User: The target is a cysteine hydrolase from Rhodospirillales.

Target sequence: MTNNALLIIDVQKGFINEYTRELPGKIEKLQNNYANVYAMQFINLEDSMFRKQLNWHKLSLNTQDTELAFKIRPDALVFSKYSYGATPEFIEYLQQQGITSIDVCGLSTDCCVAKIALDLFDNRILPKVLADYCASTAGCLVHKRALISLRHIIGKDNVI

Starting nanobody sequence: QVQLVESGGGLVQAGGSLRLSCAASGIIPDLQMMAWYRQDPGKQRALVARIIRSGAAKYDDSVKGRFTISRDNAKNTVHLQMNSLKPEDTAVYYCNAYSRALNKFYWGQGTQVTVSS

Backbone model:
């Protein structure tokens, strides 16, 4: 582990399937290696493009499937998001903490992980994507292709 | 507009104590985190202490053992007990909070703490 901070993306009950079921337990152990732990919690708002364009209605506010799928540390901070990417509020918070590099894990490698890695990159916060601690709800091949793309766009040394 | 309102700042001699308090002027749902930051002239605000709803707290190394952050979840208030104050603790102290339900940070207007030799 290369950083004092860990960002855990969308490891929520509604995203757990046959391809992702091992990840919560791994992340529950991983978090103990960091001084600072942050988590993103996706919420699918009533007016979302996920509902309109993808006919996808899971992760609605106040449903069980929004709950984190692991026992997060009691000293961790959990931020809500309503889209694929990092919120401006979260980016601003990291900058105010003086964070310039952060380890990234979670779901899905090809979706929110990739988008947030780029959001961090664009805001001069170096994302270190932990390949063994990411997964895709779409399966292993999608995950592997996403890692290839991430190595290209954020650098091979930053997908570890 | 709901605002955070600080109180308890002022002038104190080195070795003395102050207790800062902060409350919202209205209802803010789901305050996951409350915190105190300090700002020195010409510098960015820096975290002094943060406490989450569970009571778990973090402190800047320079204040560990001297400052204690606490919160009252029923009243949505946060306090900073500042003991063994030093001249280098002189700064403007800001209350900060994060509502997870609203995905919004709140800031107070700040309260001056001045520690004389």
């Amino acid at each position: 582990m290369t950083n004092n901070a860990l960002l855990i993306i969308d490891v929520q009950k509604g995203f757990i399937n046959e391809y992702t079921r091992e990840l919560p337990g791994k992340i529950e152990k991983l978090q103990n290696n960091y001084a600072n732990v942050y988590a993103m919690q996706f919420i699918n708002l009533e007016d979302s493009m996920f509902r309109k364009q993808l006919n996808w209605h899971k992760l609605s506010l106040n449903t069980q499937d929004t709950e984190l799928a692991f026992k997060i540390r009691p000293d961790a901070l959990v931020f809500s998001k309503y889209s694929y990417g990092a919120t401006p509020e979260f980016i601003e918070y990291l900058q105010q903490q003086g964070i310039t590099s952060i380890d990234v894990c979670g779901l899905s490698t090809d979706c929110c992980v990739a988008k947030i890695a780029l959001d961090l990159f664009d805001n001069r916060i170096l994302p270190k994507v932990l390949a063994d601690y990411c997964a895709s709800t779409a399966g292993c091949l999608v995950h592997k292709r996403a890692l290839i793309s991430l190595r290209h766009i954020i650098g091979k040394d930053n997908v570890i | 507009q709901v605002q955070l309102v600080e109180s308890g700042g002022g002038l104190v001699q080195a070795g003395g104590s102050l207790r800062l308090s902060c409350a919202a002027s209205g209802i803010i749902p789901d305050l996951q985190m409350m915190a105190w930051y300090r700002q020195d002239p010409g510098k960015q605000r820096a975290l002094v202490a943060r406490i989450i709803r569970s009571g778990a707290a973090k402190y800047d190394d320079s204040v560990k053992g001297r400052f204690t952050i606490s919160r009252d979840n029923a009243k949505n208030t946060v306090h900073l007990q500042m003991n063994s104050l030093k001249p280098e603790d002189t700064a403007v102290y800001y209350c900060n909070a994060y509502s997870r339900a609203l995905n919004k940070f709140y800031w107070g207007q700040g309260t001056q703490v001045t520690v004389s030799s």

Reply: Every structure and change in binding described here is computed rather than measured.

User: Numbering sequentially along each chain, what is the predicted effect of the nanobody mutation Met33 to Val?

Reply: Reduced binding. Met33, in CDR1, rests against the target's Leu77, and with valine no reliable binding arrangement emerges. The shorter, branched side chain may not reach that leucine.

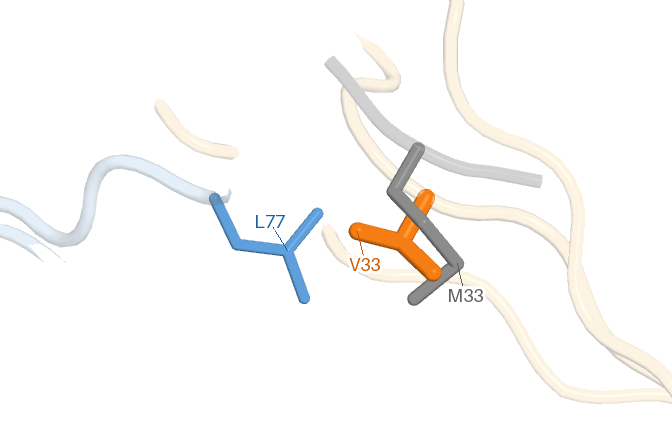
Met33 to Val beside Leu77, with the old side chain gray, the new one orange and target residues blue. Throughout, dashed lines are the polar contacts of just the one model drawn; a bond that most other predictions lack is treated as absent in the text.

User: Is a variant with Arg50 to Gly and Phe105 to Leu predicted to bind more strongly or more weakly?

Reply: More weakly. Arg50 in CDR2 hydrogen-bonds to the backbone of the target's Asp75, while Phe105 in CDR3 lies against its Phe79, Glu89 and Tyr93. The variant's placement is uncertain, and either the missing donor or the missing ring could be responsible.

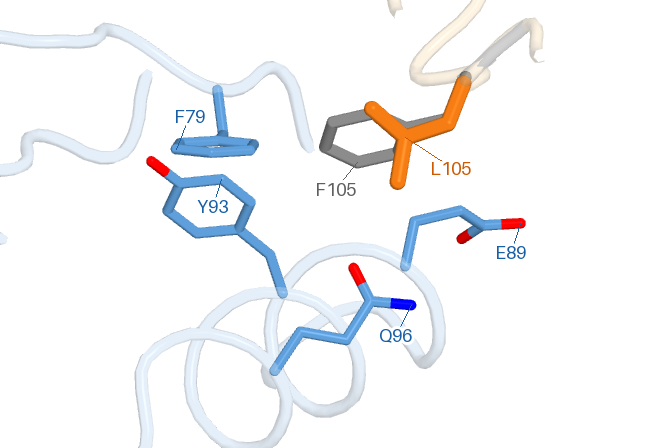
Phe105 to Leu, overlaid on the earlier pose, near Phe79, Glu89 and Tyr93.

User: What is expected from Gln32 to Met with Phe105 to His?

Reply: Decline. Gln32 in CDR1 touches the target's Leu77 and hydrogen-bonds to its Val78 backbone. Methionine lacks that amide and histidine is more polar than phenylalanine, but without a dependable complex neither can be singled out.

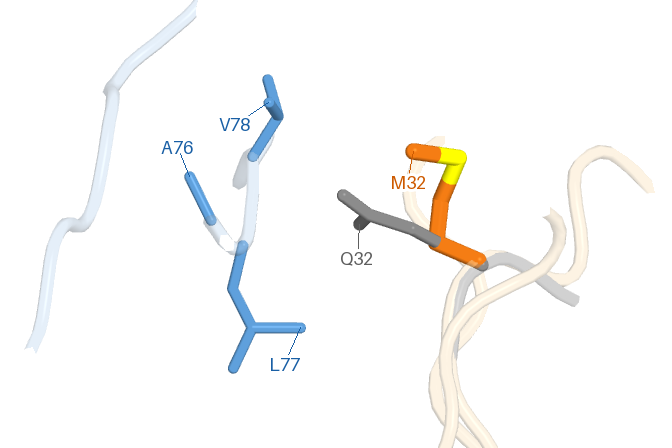
Gln32 to Met, overlaid on the earlier pose, near Leu77 and Val78.

User: True or false: Tyr98 to Trp would boost predicted affinity.

Reply: False; it goes down. Tyr98 in CDR3 sits against the target's Phe79 and hydrogen-bonds to its Ser80 backbone. Tryptophan yields no convincing fit, perhaps because it is bulkier and lacks the hydroxyl.

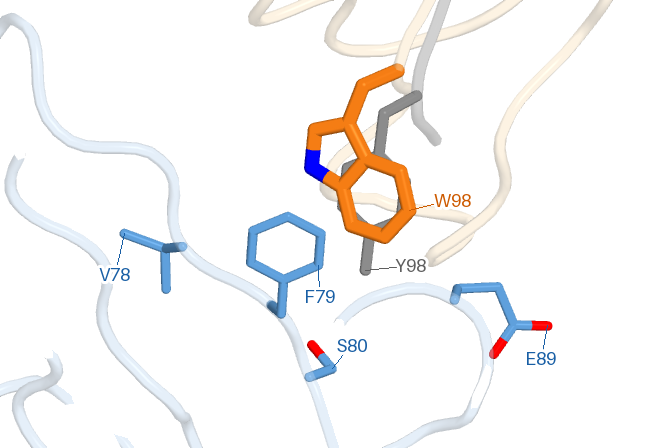
Tyr98 to Trp beside Phe79 and Ser80.

User: True or false: Tyr98 to Val with Arg100 to Tyr changes modelled binding very little.

Reply: False; it deteriorates. Arg100, also in CDR3, leans on the target's Val78, and its backbone bonds to Ser80. The variant gives up both Tyr98's ring and this positive charge, and where it would sit is unclear.

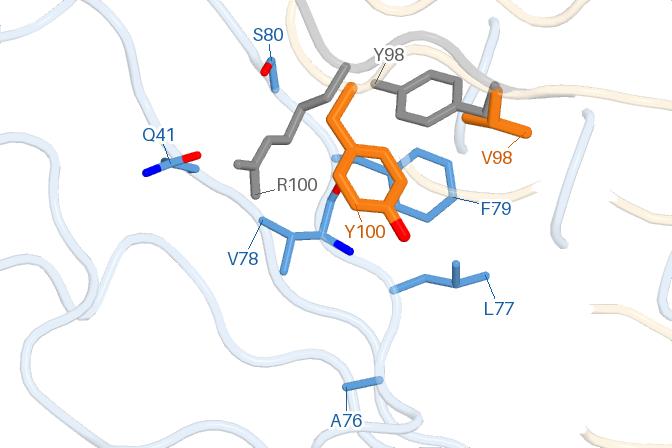
Tyr98 to Val and Arg100 to Tyr, overlaid on the earlier pose, near Val78, Phe79 and Ser80.

User: What does Lys58 to Met do to predicted binding?

Reply: It reduces it. Lys58 in CDR2 hydrogen-bonds to the target's Asn36 and Ala35 backbone, although it lies near the similarly charged Arg73. Methionine gives no trustworthy arrangement, suggesting that those bonds outweigh any repulsion.

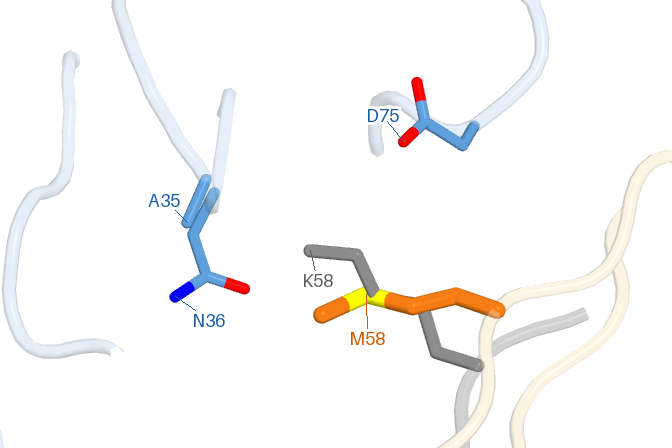
Lys58 to Met beside Ala35 and Asn36.

User: Is the Asn103 to Tyr variant expected to be stronger or weaker?

Reply: Weaker. Asn103 in CDR3 nestles against the target's Ser80 and Tyr82 and hydrogen-bonds to the Ser80 backbone. With tyrosine the complex is poorly defined, possibly because a large ring cannot stand in for the compact amide.

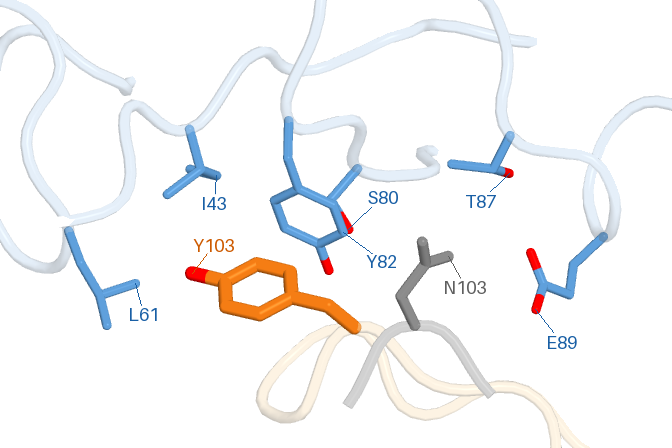
Asn103 to Tyr near Ser80, Tyr82 and Glu89.

User: How would you sum up the prediction for Arg100 to Lys?

Reply: A large improvement. Lysine keeps arginine's contact with the target's Val78 and the backbone bond to Ser80, while adding hydrogen bonds to Gln41 and Ser80 and resting against Gln41. Its compact amine probably fits these polar partners better than the broad guanidinium does. The nanobody's Lys58 also no longer lies close to the target's Arg73. This becomes the working design.

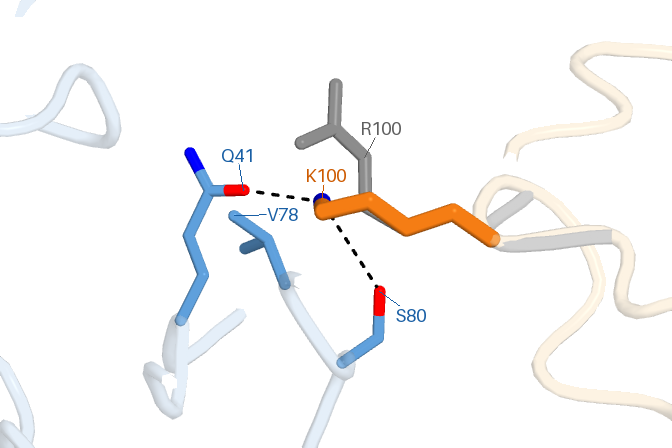
Arg100 to Lys among Gln41, Val78 and Ser80.

User: True or false: adding Leu31 to Ile and Ser54 to Asn would raise predicted affinity.

Reply: True, it goes up. Position 31 in CDR1 has no consistent target contact either way, and Asn54 in CDR2 bonds to the target's Pro74 backbone just as serine does. The contacts do not explain the gain. Both mutations join the working design.

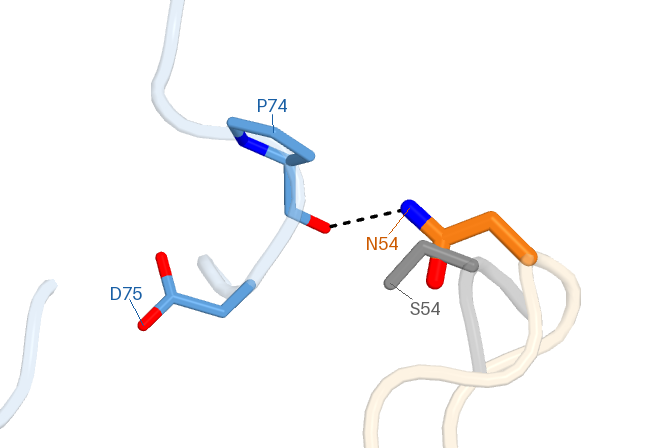
Ser54 to Asn beside Pro74 and Asp75.

User: True or false: Asn54 to Ile with Lys100 to Glu barely alters computed binding.

Reply: False; it deteriorates sharply. Isoleucine's side chain cannot bond to the target's Pro74, and glutamate replaces the amine serving Gln41 and Ser80 with a negative group. Either could account for the lack of a settled complex.

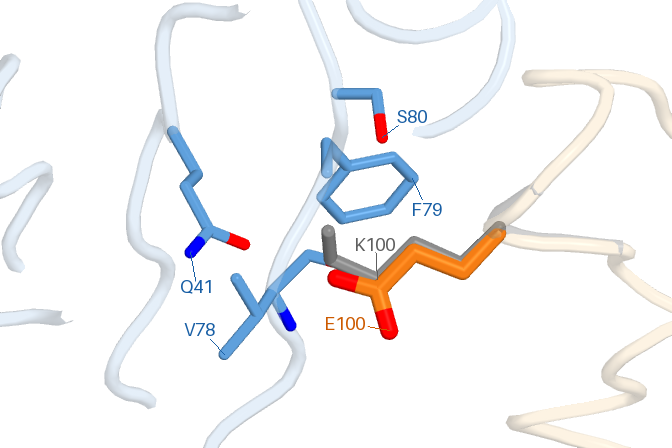
Lys100 to Glu, overlaid on the earlier pose, near Gln41, Val78 and Ser80.

User: What is the predicted consequence of Ile52 to Ala with Lys100 to Arg?

Reply: Greatly reduced binding, with no reliable placement. Ile52 in CDR2 covers the target's Asp75 and Leu77, which alanine may be too small to do. Restoring arginine also undoes an earlier gain, so alanine's share is unknown.

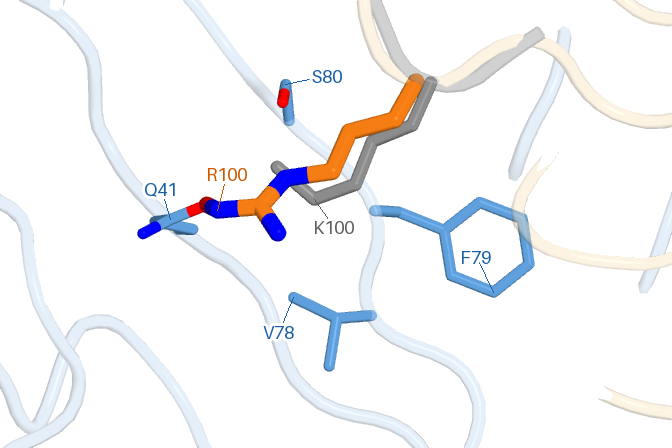
Lys100 to Arg near Gln41, Val78 and Ser80.

User: Is Met33 to Trp with Phe105 to Leu predicted to be stronger or weaker than the working design?

Reply: Much weaker. Trp33 keeps the target's Leu77 and extends to Phe79 and Tyr93, while Leu105 retains Glu89 and Tyr93 but loses Phe79. The nanobody's Tyr37 and Arg50 also gain close contact with the target's Gln97 and Leu77, respectively. Losing the ring against Phe79 may matter, but the mutations cannot be separated, and extra contacts need not mean a better fit.

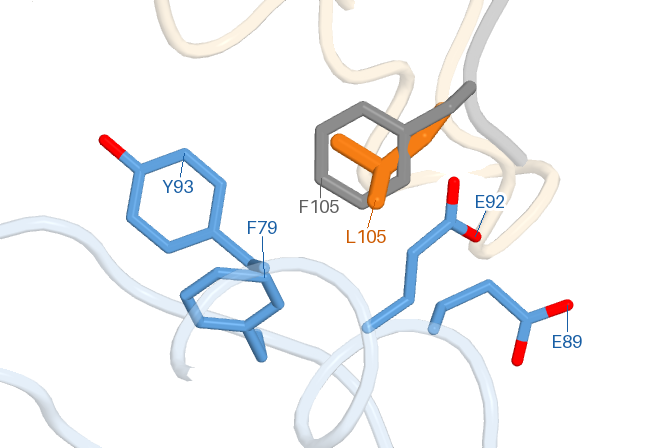
Phe105 to Leu near Phe79, Glu89 and Tyr93.

User: Briefly, what is expected from Gln32 to Glu with Asn103 to Asp?

Reply: A steep decline. In the working design, Gln32 bonds to the target's Val78 backbone, and Asn103 now touches Tyr82 and bonds to Glu89. Both amide donors become acids, and Asp103 could repel Glu89, though the variant's position is too uncertain to confirm this.

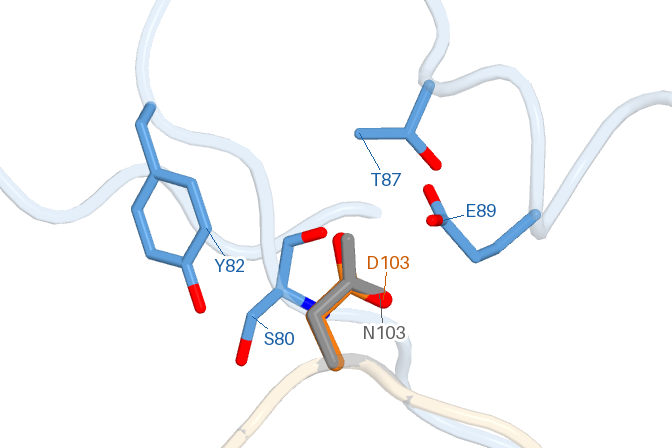
Asn103 to Asp, overlaid on the earlier pose, near Tyr82 and Glu89.

User: True or false: Arg50 to His with Phe105 to Leu would increase modelled affinity.

Reply: False; it falls a long way, and no clear binding mode appears. Histidine may be too short for arginine's bond to the target's Asp75 backbone, and leucine again removes the ring beside Phe79.

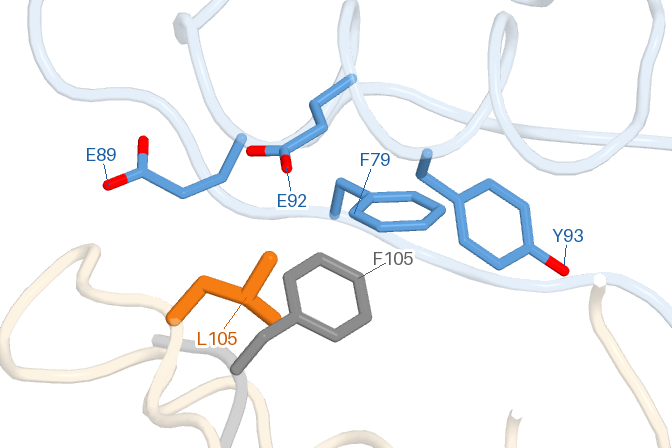
Phe105 to Leu beside Phe79, Glu89 and Tyr93.

User: True or false: Ile52 to Leu with Leu102 to Glu leaves predicted binding much the same.

Reply: False; it improves. Leu52 stays against the target's Asp75 but lets go of Leu77, and position 102 in CDR3 only grazes Tyr82 before and after. The nanobody's Asn103 now also rests against Glu89. A subtle shift in fit is possible, but neither mutation can take the credit alone. Both enter the working design.

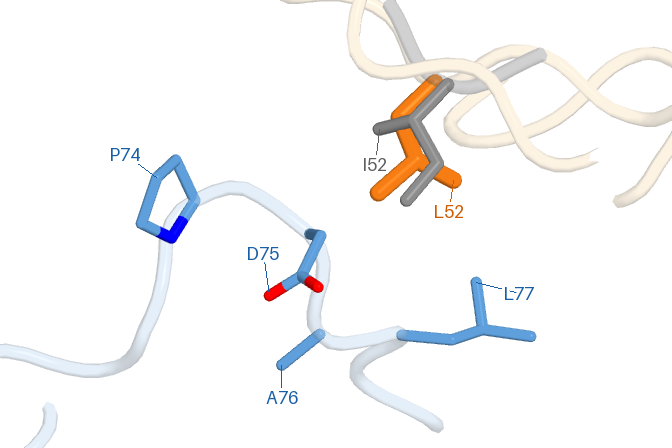
Ile52 to Leu near Asp75 and Leu77.

User: How does predicted binding respond to Gln32 to Leu with Asn103 to Trp?

Reply: It is greatly reduced. Gln32 here lies against the target's Leu77 and Val78, and Asn103 against Tyr82 and Glu89, bonding to the latter. The hydrophobic replacements give no credible complex. Crowding at 103 would fit the earlier tyrosine result, but leucine may contribute too.

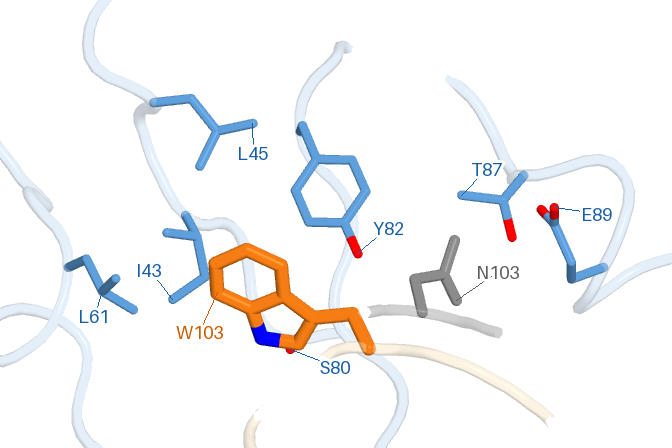
Asn103 to Trp near Ser80, Tyr82 and Glu89.

User: Should Arg50 to Lys with Phe105 to Val make a stronger or weaker binder?

Reply: A far weaker one, by prediction, with its placement unresolved. Lysine keeps the charge but may miss the target's Asp75 backbone, and valine offers much less surface to Phe79, Glu89 and Tyr93.

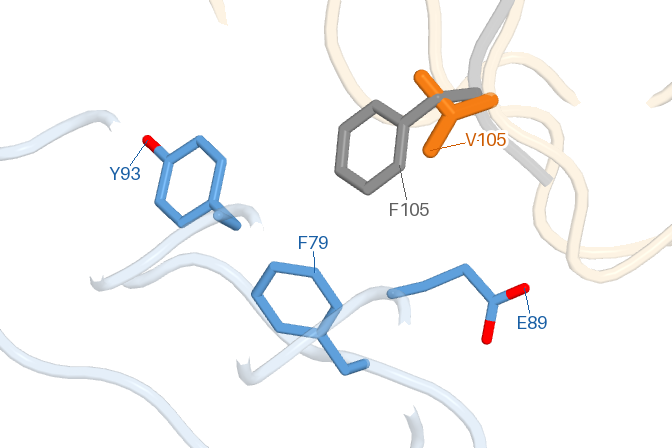
Phe105 to Val, overlaid on the earlier pose, near Phe79, Glu89 and Tyr93.

User: In short, what is the computed effect of Tyr98 to Phe with Ala101 to Gly?

Reply: A large decline. Phe98 still meets the target's Phe79 but loses the bond to the Ser80 backbone, and Gly101 loses alanine's faint contact with Tyr82. Nearby in CDR3, Lys100 loses its backbone bond to Ser80, and Asn103 moves from Glu89 to Ser80. The missing hydroxyl, glycine's flexibility or both may unsettle the loop.

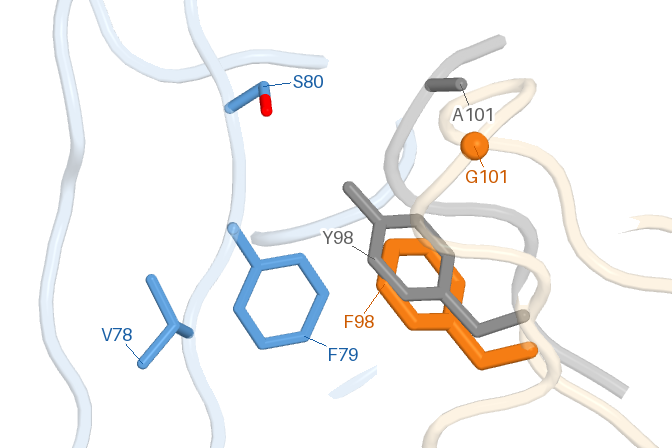
Tyr98 to Phe and Ala101 to Gly near Val78, Phe79 and Ser80.

User: Which design is best overall?

Reply: The one carrying Leu31 to Ile, Ile52 to Leu, Ser54 to Asn, Arg100 to Lys and Leu102 to Glu. It is predicted to bind far better than the starting nanobody, with a well-defined interface.

Final sequence: QVQLVESGGGLVQAGGSLRLSCAASGIIPDIQMMAWYRQDPGKQRALVARILRNGAAKYDDSVKGRFTISRDNAKNTVHLQMNSLKPEDTAVYYCNAYSKAENKFYWGQGTQVTVSS

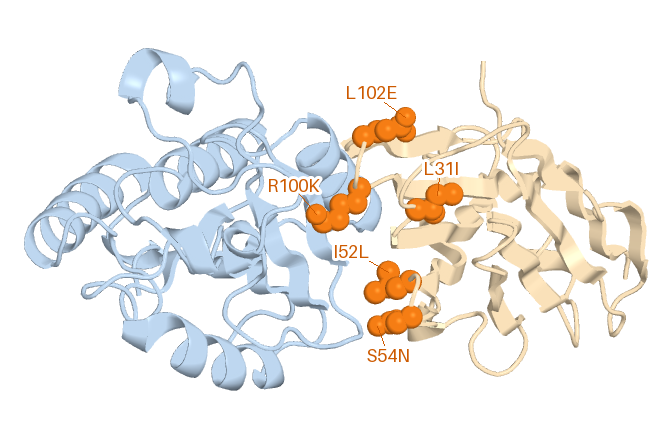
The final complex, with the target pale blue, the nanobody pale orange and the mutated side chains as orange spheres.

User: What does this target want from a binder?

Reply: The predictions favor a mix of hydrophobic contact and precisely placed hydrogen bonds along the target's strand from Leu77 to Ser80. The clearest preference is for lysine at nanobody position 100, reaching the target's Gln41 and Ser80. Variants changed at a single site also support Met33 against Leu77, Tyr98 against Phe79 and Ser80, a compact amide at 103, and Lys58 as a donor to Asn36.

Paired mutations give less direct support for the nanobody's Gln32, the ring of Phe105 and the long donor Arg50. The best design also places aliphatic Leu52 against the target's Asp75 and polar Asn54 at the Pro74 backbone. Its framework residues Tyr37 and Trp107 meet the target's helix at Gln97 and Gln96, but are untested.

The predictions argue against bulkier rings at 98 or 103, shortening 33 and removing the donor at 58. More tentatively, they disfavor acids at 32, 100 or 103 and any of the tested replacements for Phe105. The gains come from conservative swaps, alone or paired with changes at positions that hardly meet the target.